A tryptophan on a β-strand, with a valine close by, formed the most distinctive feature of this site on the head-tail adaptor from Palleronia aestuarii. The binder was a nanobody, numbered here sequentially along its chain. All structures and binding effects were predicted by a model, and experiments might show something different.

Target sequence, possibly a single domain: MKNVRLTRPLILERADRLPDGAGGFSETWEALGVLWADVAPRAGRQMAAPVATVSQMSYRIMVRGAPQSSPQRPVPGQRFRDGARVFHIRAVTEAAPLAHFLICFCDEEVAA

Starting nanobody: EVQLVESGGGLVQAGGSLRLSCVASGISSLSYKMAWYRQPPGNERDWVATITRDGIHYADSVKGRFTVSRDNAKNTLYLQMNSLEPEDTATYYCWDAKKEIWGQGTLVTVSS

Predicted structure:
Amino acid sequence: MKNVRLTRPLILERADRLPDGAGGFSETWEALGVLWADVAPRAGRQMAAPVATVSQMSYRIMVRGAPQSSPQRPVPGQRFRDGARVFHIRAVTEAAPLAHFLICFCDEEVAA
Amino acid sequence: EVQLVESGGGLVQAGGSLRLSCVASGISSLSYKMAWYRQPPGNERDWVATITRDGIHYADSVKGRFTVSRDNAKNTLYLQMNSLEPEDTATYYCWDAKKEIWGQGTLVTVSS
């Protein structure tokens, strides 16, 4: 394993659903905090399609561990944002040693 | 142009106390969601505490020793630090969640 360097600040966000006044909902994203992260692409699997695009990438985003009650603890369904780049969190696991780090498995959102 | 300005840092002996302040310049108000972070020498910036409309959350390392408050009349966020330890030595930053801006930081040095 390479050394973990938590040097990249990412904004952790949670989705909020708000009534839109027409009987539906709009979705907005609320910032929960800034986490310093090690962002690495996750190589090895590509999706193939008839009109293929390889613009979607999987990432492993490592952050410092946080207690369950912390607003700074990432969970699936949240996202990280780095300027215009958005990484949707699909899974979170604890990394050795003993919960000092969390690994967030993310997919980068593609614009358009 | 809005700037956040931290103040109140300095040198203090272990077991001592300091109160940090964070104020927004100009006519802008601090957002309802504000946070304190700290950067120990040679290390990454770490989360300390967050204040929202609904409550205040602390990192485990400071819980019970640090208290966040705000004075809306003075447009100021405070961090009261008690029972300081050498490990609390860091530059302390406030962060405004909605504006996504940082202050320039105030240095706290805790000597043994």
């Amino acid at each position: 394993m390479k050394n973990v360097r938590l040097t990249r600040p990412l904004i952790l966000e949670r989705a909020d659903r708000l009534p839109d006044g027409a009987g539906g909902f709009s979705e907005t994203w609320e910032a929960l905090g800034v986490l310093w992260a090690d962002v690495a692409p996750r190589a090895g699997r590509q999706m193939a399609a008839p009109v293929a695009t390889v613009s979607q990438m999987s990432y492993r985003i490592m952050v410092r561990g946080a207690p369950q009650s912390s607003p700074q603890r990432p969970v699936p369904g949240q996202r990280f944002r780095d300027g215009a780049r958005v990484f949707h969190i699909r899974a979170v696991t604890e990394a050795a040693p003993l919960a000092h780090f969390l690994i967030c498995f993310c997919d980068e959102e593609v614009a358009a | 142009e809005v700037q956040l300005v931290e103040s109140g840092g300095g040198l203090v002996q272990a077991g001592g106390s300091l109160r940090l302040s964070c104020v927004a310049s100009g006519i802008s108000s601090l957002s309802y969601k504000m946070a304190w972070y700290r950067q120990p020498p040679g290390n990454e910036r770490d989360w300390v505490a967050t204040i929202t409309r609904d409550g205040i959350h602390y990192a485990d390392s400071v819980k019970g020793r640090f208290t966040v408050s705000r004075d809306n009349a003075k447009n100021t966020l405070y961090l009261q630090m008690n029972s300081l330890e050498p490990e609390d030595t860091a530059t302390y930053y406030c962060w405004d969640a909605k504006k996504e801006i940082w202050g320039q930081g105030t240095l706290v040095t805790v000597s043994s």

The nanobody's framework residues Tyr37, Arg45 and Trp102 gathered around that tryptophan, target Trp36, while its Asp46 formed a salt bridge with target Arg64. Each mutant was made from the parent, the best design up to that point, and compared with it.

The first mutant combined Lys33Asn, Thr50Ile and Trp95Asp. In CDR1, Lys33 formed a salt bridge with target Glu30 and a hydrogen bond to the backbone of target Ala31. Thr50 in CDR2 grazed target Gln72, and Trp95 in CDR3 rested on target Gly33 and Val34. Computed binding went down sharply, and no reliable pose emerged. Losing a charge pair and putting a carboxylate on a nonpolar patch could both have hurt.

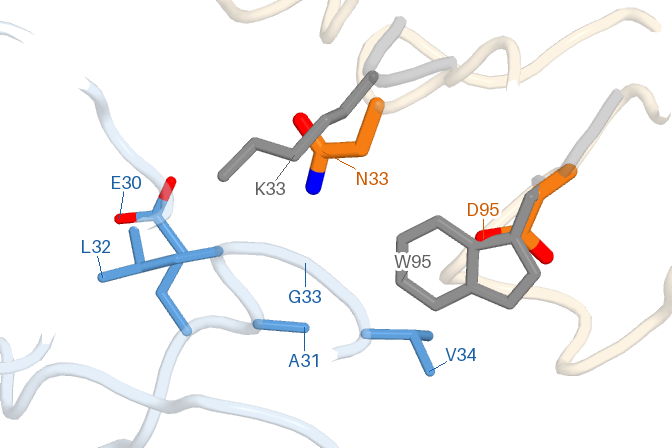
Lys33Asn and Trp95Asp overlaid on the parent's pose near target Glu30 to Val34, with old side chains gray, new ones orange and target residues blue. The close-ups each come from a single predicted structure, whose polar contacts are dashed; the text goes by what most predictions agree on, which may be fewer bonds.

Ala97Asn and Glu100Phe both altered CDR3. Ala97 brushed target Ala31, while Glu100 touched target Ile11 and paired with target Arg81, close to the like charge of target Glu13. The mutant was far inferior by the score and could not be placed with confidence. Crowding at either position was a possible cause.

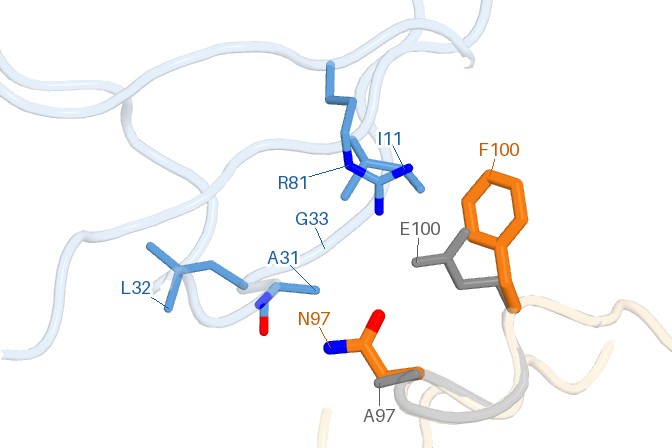
Ala97Asn and Glu100Phe on the parent's pose, near target Ile11, Ala31 and Arg81.

Lys33Met, Ala97Ile and Glu100Tyr replaced the binder's partners for target Glu30, Ala31 and Arg81. Together they were predicted to weaken binding greatly. The pose was uncertain, and no swap could be singled out, since two charges had gone as bulk was added.

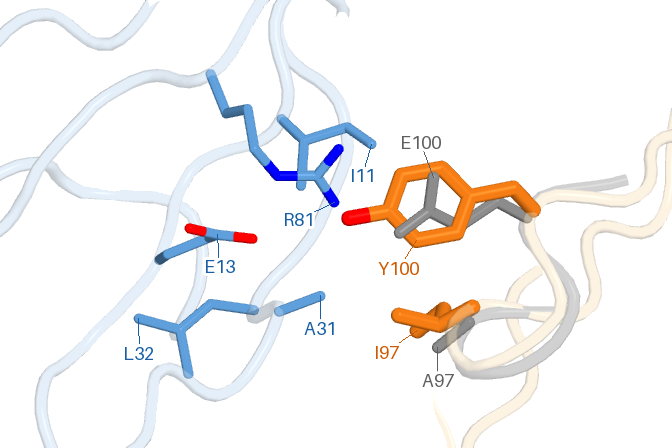
Ala97Ile and Glu100Tyr on the parent's pose, near target Ile11, Ala31 and Arg81.

Ala97Leu and Glu100Leu put leucines where the binder had met target Ala31, Ile11 and Arg81. Computed binding fell, with no dependable pose. Leucine cannot pair with arginine, and it may also have been too large for alanine's place.

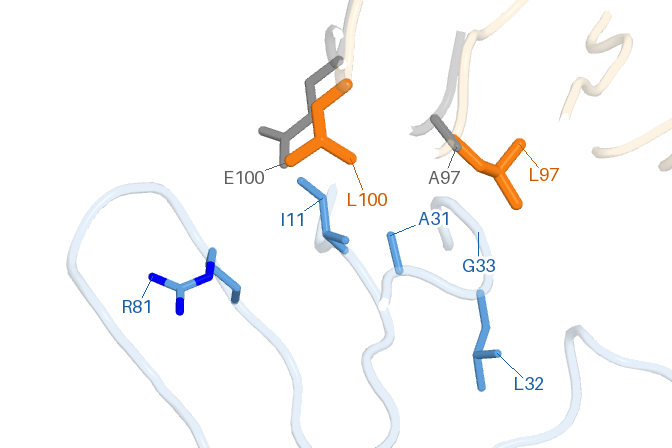
Ala97Leu and Glu100Leu near target Ile11, Ala31 and Arg81.

Trp95Phe shrank the ring lying over target Gly33 and Val34, and Glu100Gln neutralized the partner of target Arg81. This mutant was much inferior by the score, its placement unresolved. Glycine has no side chain and leaves a flat surface, which a phenyl ring may have covered less well than an indole.

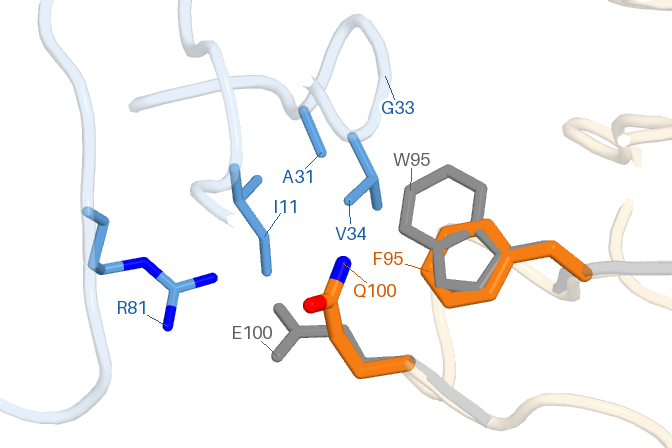
Trp95Phe and Glu100Gln on the parent's pose, near target Gly33, Val34 and Arg81.

Thr50Leu enlarged a residue at the edge of target Gln72, and Glu100Pro replaced the acid facing target Arg81. Predicted binding dropped steeply. The model found no convincing pose; proline may have distorted CDR3, though Leu50 could also have contributed.

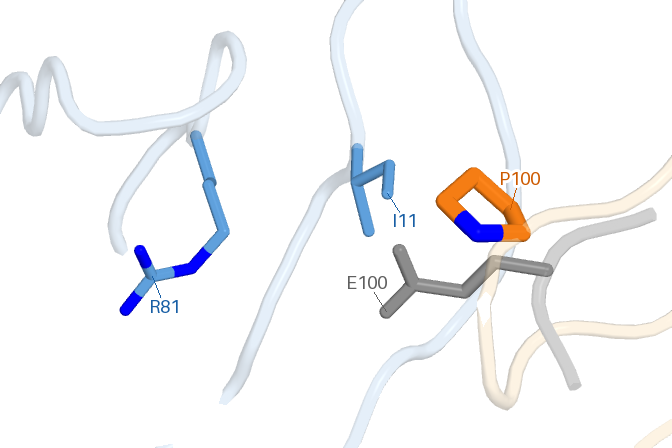
Glu100Pro near target Ile11 and Arg81.

Lys33Leu removed the charge facing target Glu30, while His57Trp enlarged a CDR2 ring resting on target Pro71. The pair was predicted to weaken binding and left the pose in doubt. The missing salt bridge was a plausible reason, as was the extra bulk beside the target's loop.

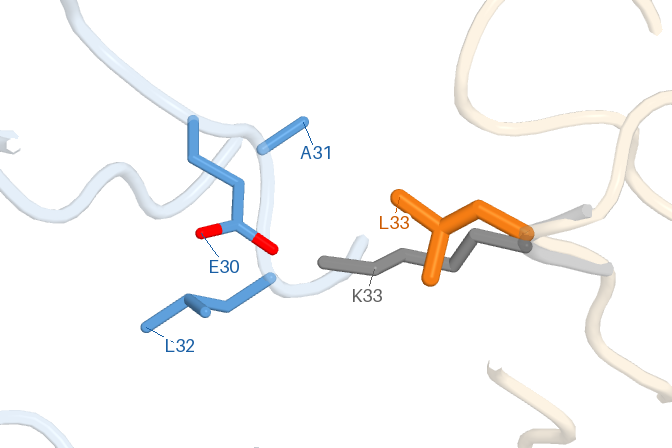
Lys33Leu on the parent's pose, near target Glu30, Ala31 and Leu32.

Trp95Ser and Glu100Met changed the residues touching target Gly33, Val34, Ile11 and Arg81. Computed binding went far down, without a trustworthy pose. Serine was probably too small to cover the strand as tryptophan had.

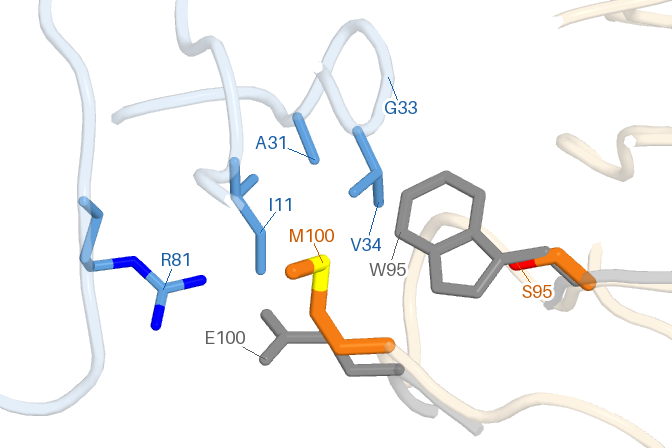
Trp95Ser and Glu100Met on the parent's pose, near target Ile11, Val34 and Arg81.

Lys33His, Thr50Asp and Trp95Tyr revisited the contacts with target Glu30, Gln72 and the Gly33–Val34 patch. By the score the mutant was greatly inferior, and its docking was unclear. Histidine, shorter and mostly neutral, was likely a poor substitute for lysine, though the other swaps may have mattered as much.

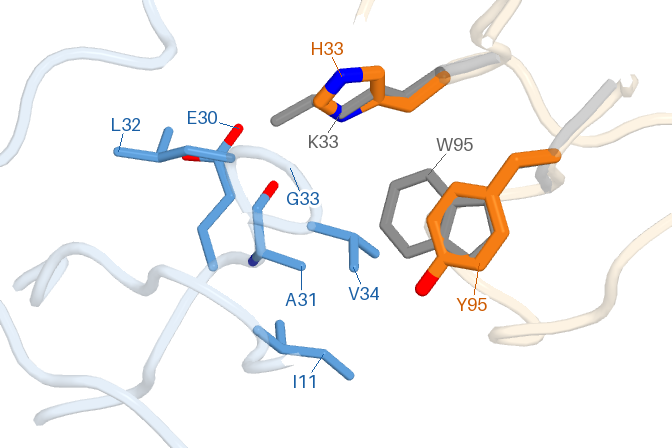
Lys33His and Trp95Tyr on the parent's pose, near target Glu30, Gly33 and Val34.

Tyr32Ser changed a CDR1 residue with no steady target contact, and Glu100Leu again removed the partner of target Arg81. Computed binding stayed about level, so the parent was retained. Ser32 made no lasting contact, while Leu100 lay against target Ile11. The salt bridge therefore seemed dispensable, perhaps offset by nonpolar contact and relief from the nearby target Glu13. Unless Ser32 was compensating, this cast suspicion on Ala97Leu in the earlier double-leucine mutant.

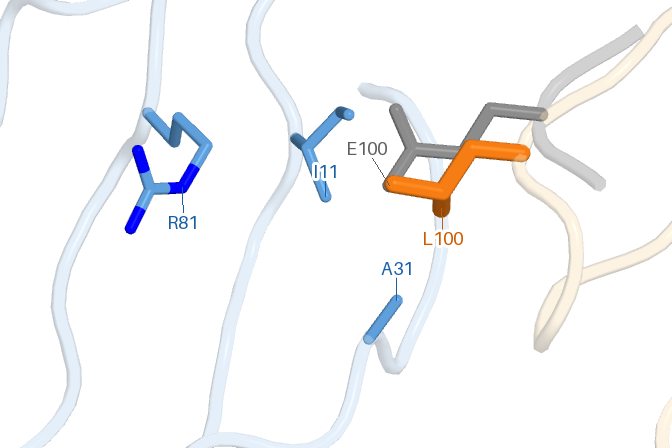
Glu100Leu near target Ile11, Ala31 and Arg81.

Trp95Phe returned with Glu100Ser, trimming the side chains that met target Val34 and Ile11. The combination was predicted to weaken binding severely and gave no settled pose. Because position 100 had just done without its charge, the smaller ring was a likely culprit, although serine also offered little to target Ile11.

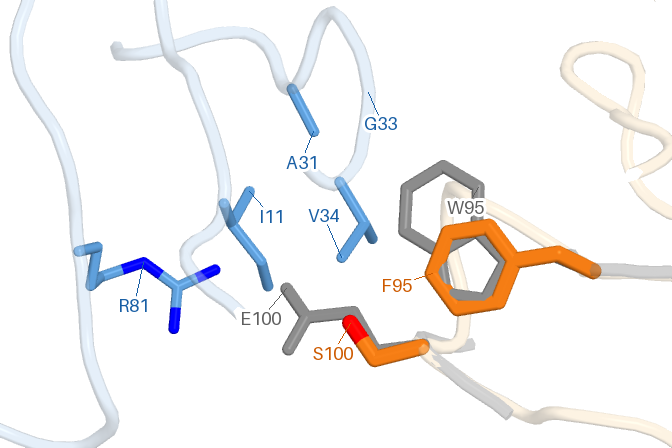
Trp95Phe and Glu100Ser on the parent's pose, near target Ile11, Gly33 and Val34.

Trp95Met replaced the ring over target Gly33 and Val34, and Glu100Tyr put one beside target Ile11 and Arg81. Computed binding declined heavily, and the complex could not be modelled reliably. Flexible methionine may have been unable to mimic a broad, rigid indole.

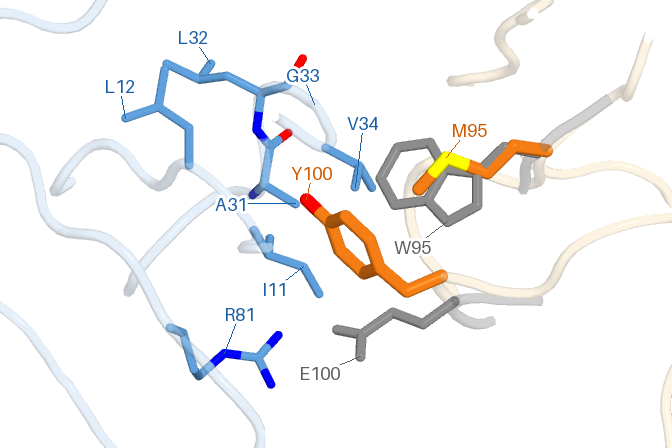
Trp95Met and Glu100Tyr on the parent's pose, near target Ile11, Val34 and Arg81.

Leu30Lys changed a CDR1 residue without steady target contact, and Lys33Arg changed the partner of target Glu30 and Ala31. This mutant was superior by the score and became the parent. Lys30 stayed clear of the target. Arg33 kept the salt bridge and lay against target Leu32, though it lost the backbone hydrogen bond and approached the like charge of target Arg14. A larger side chain that remained positive plausibly helped, but the swaps were not tested separately.

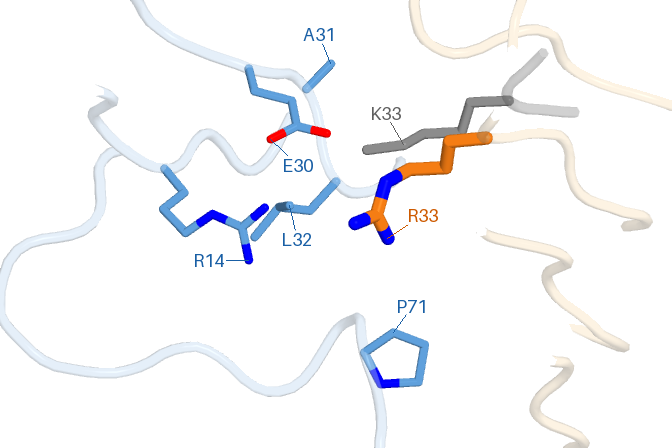
Lys33Arg near target Arg14, Glu30, Ala31 and Leu32.

In the new parent, Ala97 sat against target Ala31, and Glu100 still met target Ile11 and Arg81. Ala97Leu with Glu100Tyr sent computed binding steeply down. No credible pose remained, consistent with limited room for larger side chains along this part of CDR3.

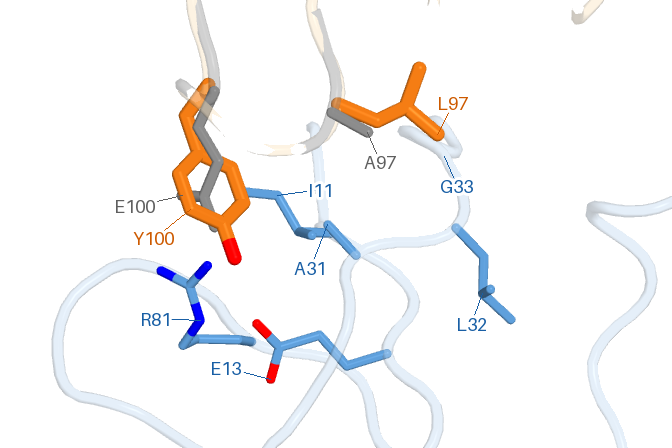
Ala97Leu and Glu100Tyr on the parent's pose, near target Ile11, Ala31 and Arg81.

Ser28Thr and Ser29Ile in CDR1 came with Asp54Glu in CDR2, all at positions lacking steady target contact. They were predicted to strengthen binding and were carried forward. None of the new residues engaged the target steadily, and Glu100 lost its touch on target Ile11, so the contacts did not explain the gain.

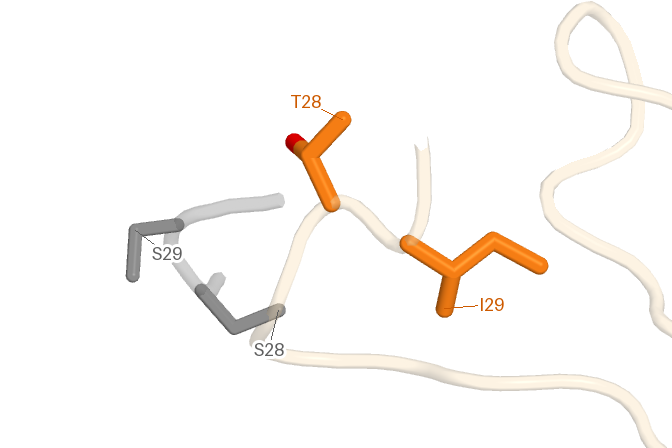
Ser28Thr and Ser29Ile, with the old binder laid onto the new pose and no target residue close enough to draw.

Tyr58Trp, Trp95Gln and Glu100Trp came next. Tyr58 in CDR2 skimmed target Pro67, Trp95 now spanned target Leu32, Gly33 and Val34, and Glu100 paired with target Arg81. The mutant was far inferior by the score, with an indeterminate pose. New tryptophans elsewhere apparently could not make up for the one removed, and may have added clashes.

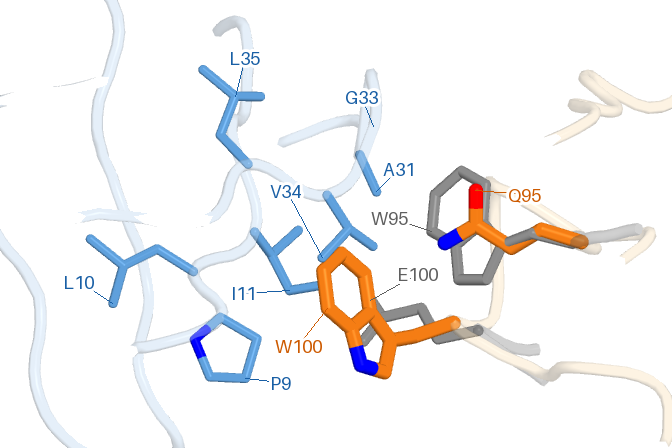
Trp95Gln and Glu100Trp on the parent's pose, near target Ile11, Gly33 and Val34.

Tyr32Arg in CDR1 and Thr52Ser in CDR2 replaced residues that had no lasting hold on the target. Computed binding went up, and this mutant became the parent. Neither new residue made steady contact, but the binder's Glu54 gained a salt bridge with target Arg14, and its Ala97 settled against target Ala31. The effect may have been indirect, through loop positioning.

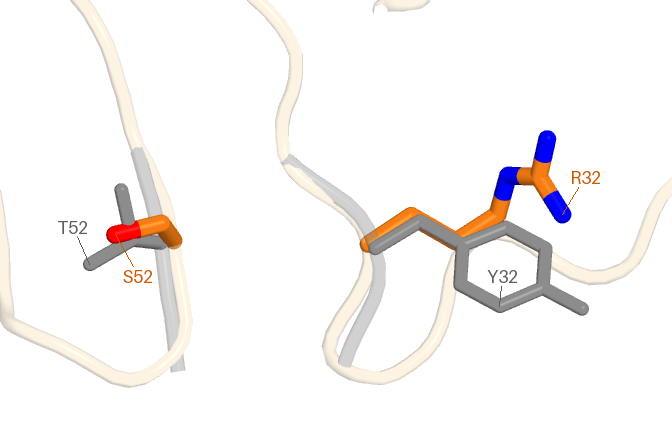
Tyr32Arg and Thr52Ser, with no target residue close enough to draw.

Ser52Thr and Glu54Asp reversed two earlier swaps; Ser52 had no steady contact, whereas Glu54 paired with target Arg14. Predicted binding was essentially unchanged, and the parent stayed. Neither restored residue held the target, the shorter aspartate presumably falling short of the arginine. That salt bridge thus appeared to contribute little.

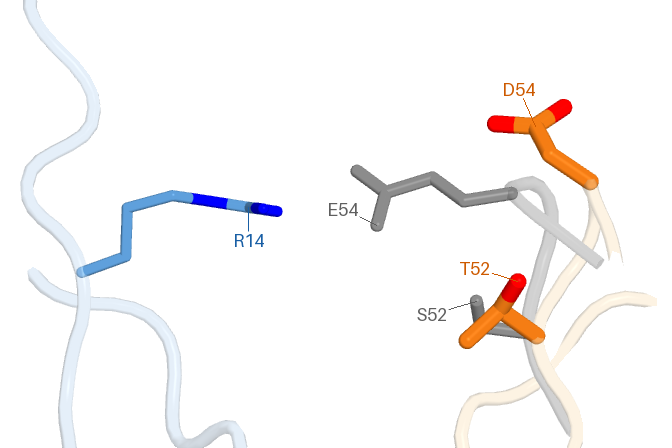
Glu54Asp and Ser52Thr, with target Arg14.

The best design carried Ser28Thr, Ser29Ile, Leu30Lys, Tyr32Arg, Lys33Arg, Thr52Ser and Asp54Glu. It was far superior to the start by the score, and its interface was predicted with confidence.

Final nanobody: EVQLVESGGGLVQAGGSLRLSCVASGITIKSRRMAWYRQPPGNERDWVATISREGIHYADSVKGRFTVSRDNAKNTLYLQMNSLEPEDTATYYCWDAKKEIWGQGTLVTVSS

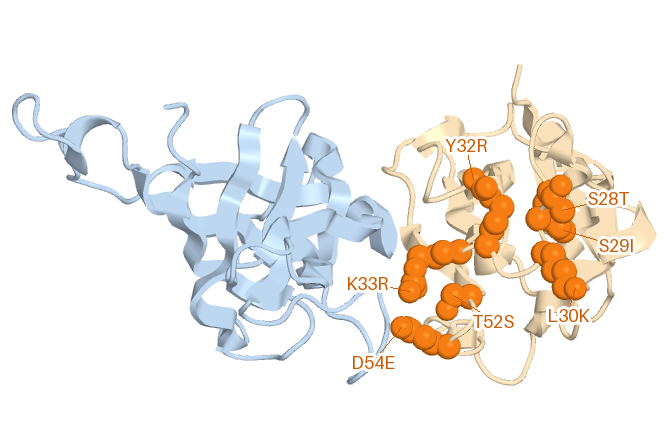
The final complex, with the target pale blue, the binder pale orange and side chains differing from the start as orange spheres.

The predictions favored a binder that covered the target strand from Leu32 to Trp36 with aromatic side chains. Binder Trp95 lay over target Leu32, Gly33 and Val34, and every mutant replacing it fared much worse, although each carried other swaps. Binder Tyr37 and Trp102 met target Val34 and Trp36, with Tyr37 also hydrogen bonding to the Val34 backbone and to target Gln72. Binder Arg45 leaned on target Trp36, and Asp46 paired with target Arg64, while the binder's Trp47, Thr50 and His57 lined the target's Ser70–Gln72 loop. The framework contacts among these were never varied.

Around that core, the predictions favored a long, positive side chain at binder position 33 for target Glu30 and a small one at 97 beside target Ala31. Position 100 accepted glutamate or, in one mutant, leucine, and the salt bridges to target Arg81 and Arg14 looked optional. The changes to avoid, judging from combined swaps, were replacing Trp95, neutralizing position 33, enlarging Ala97 and placing an aromatic ring or proline at 100.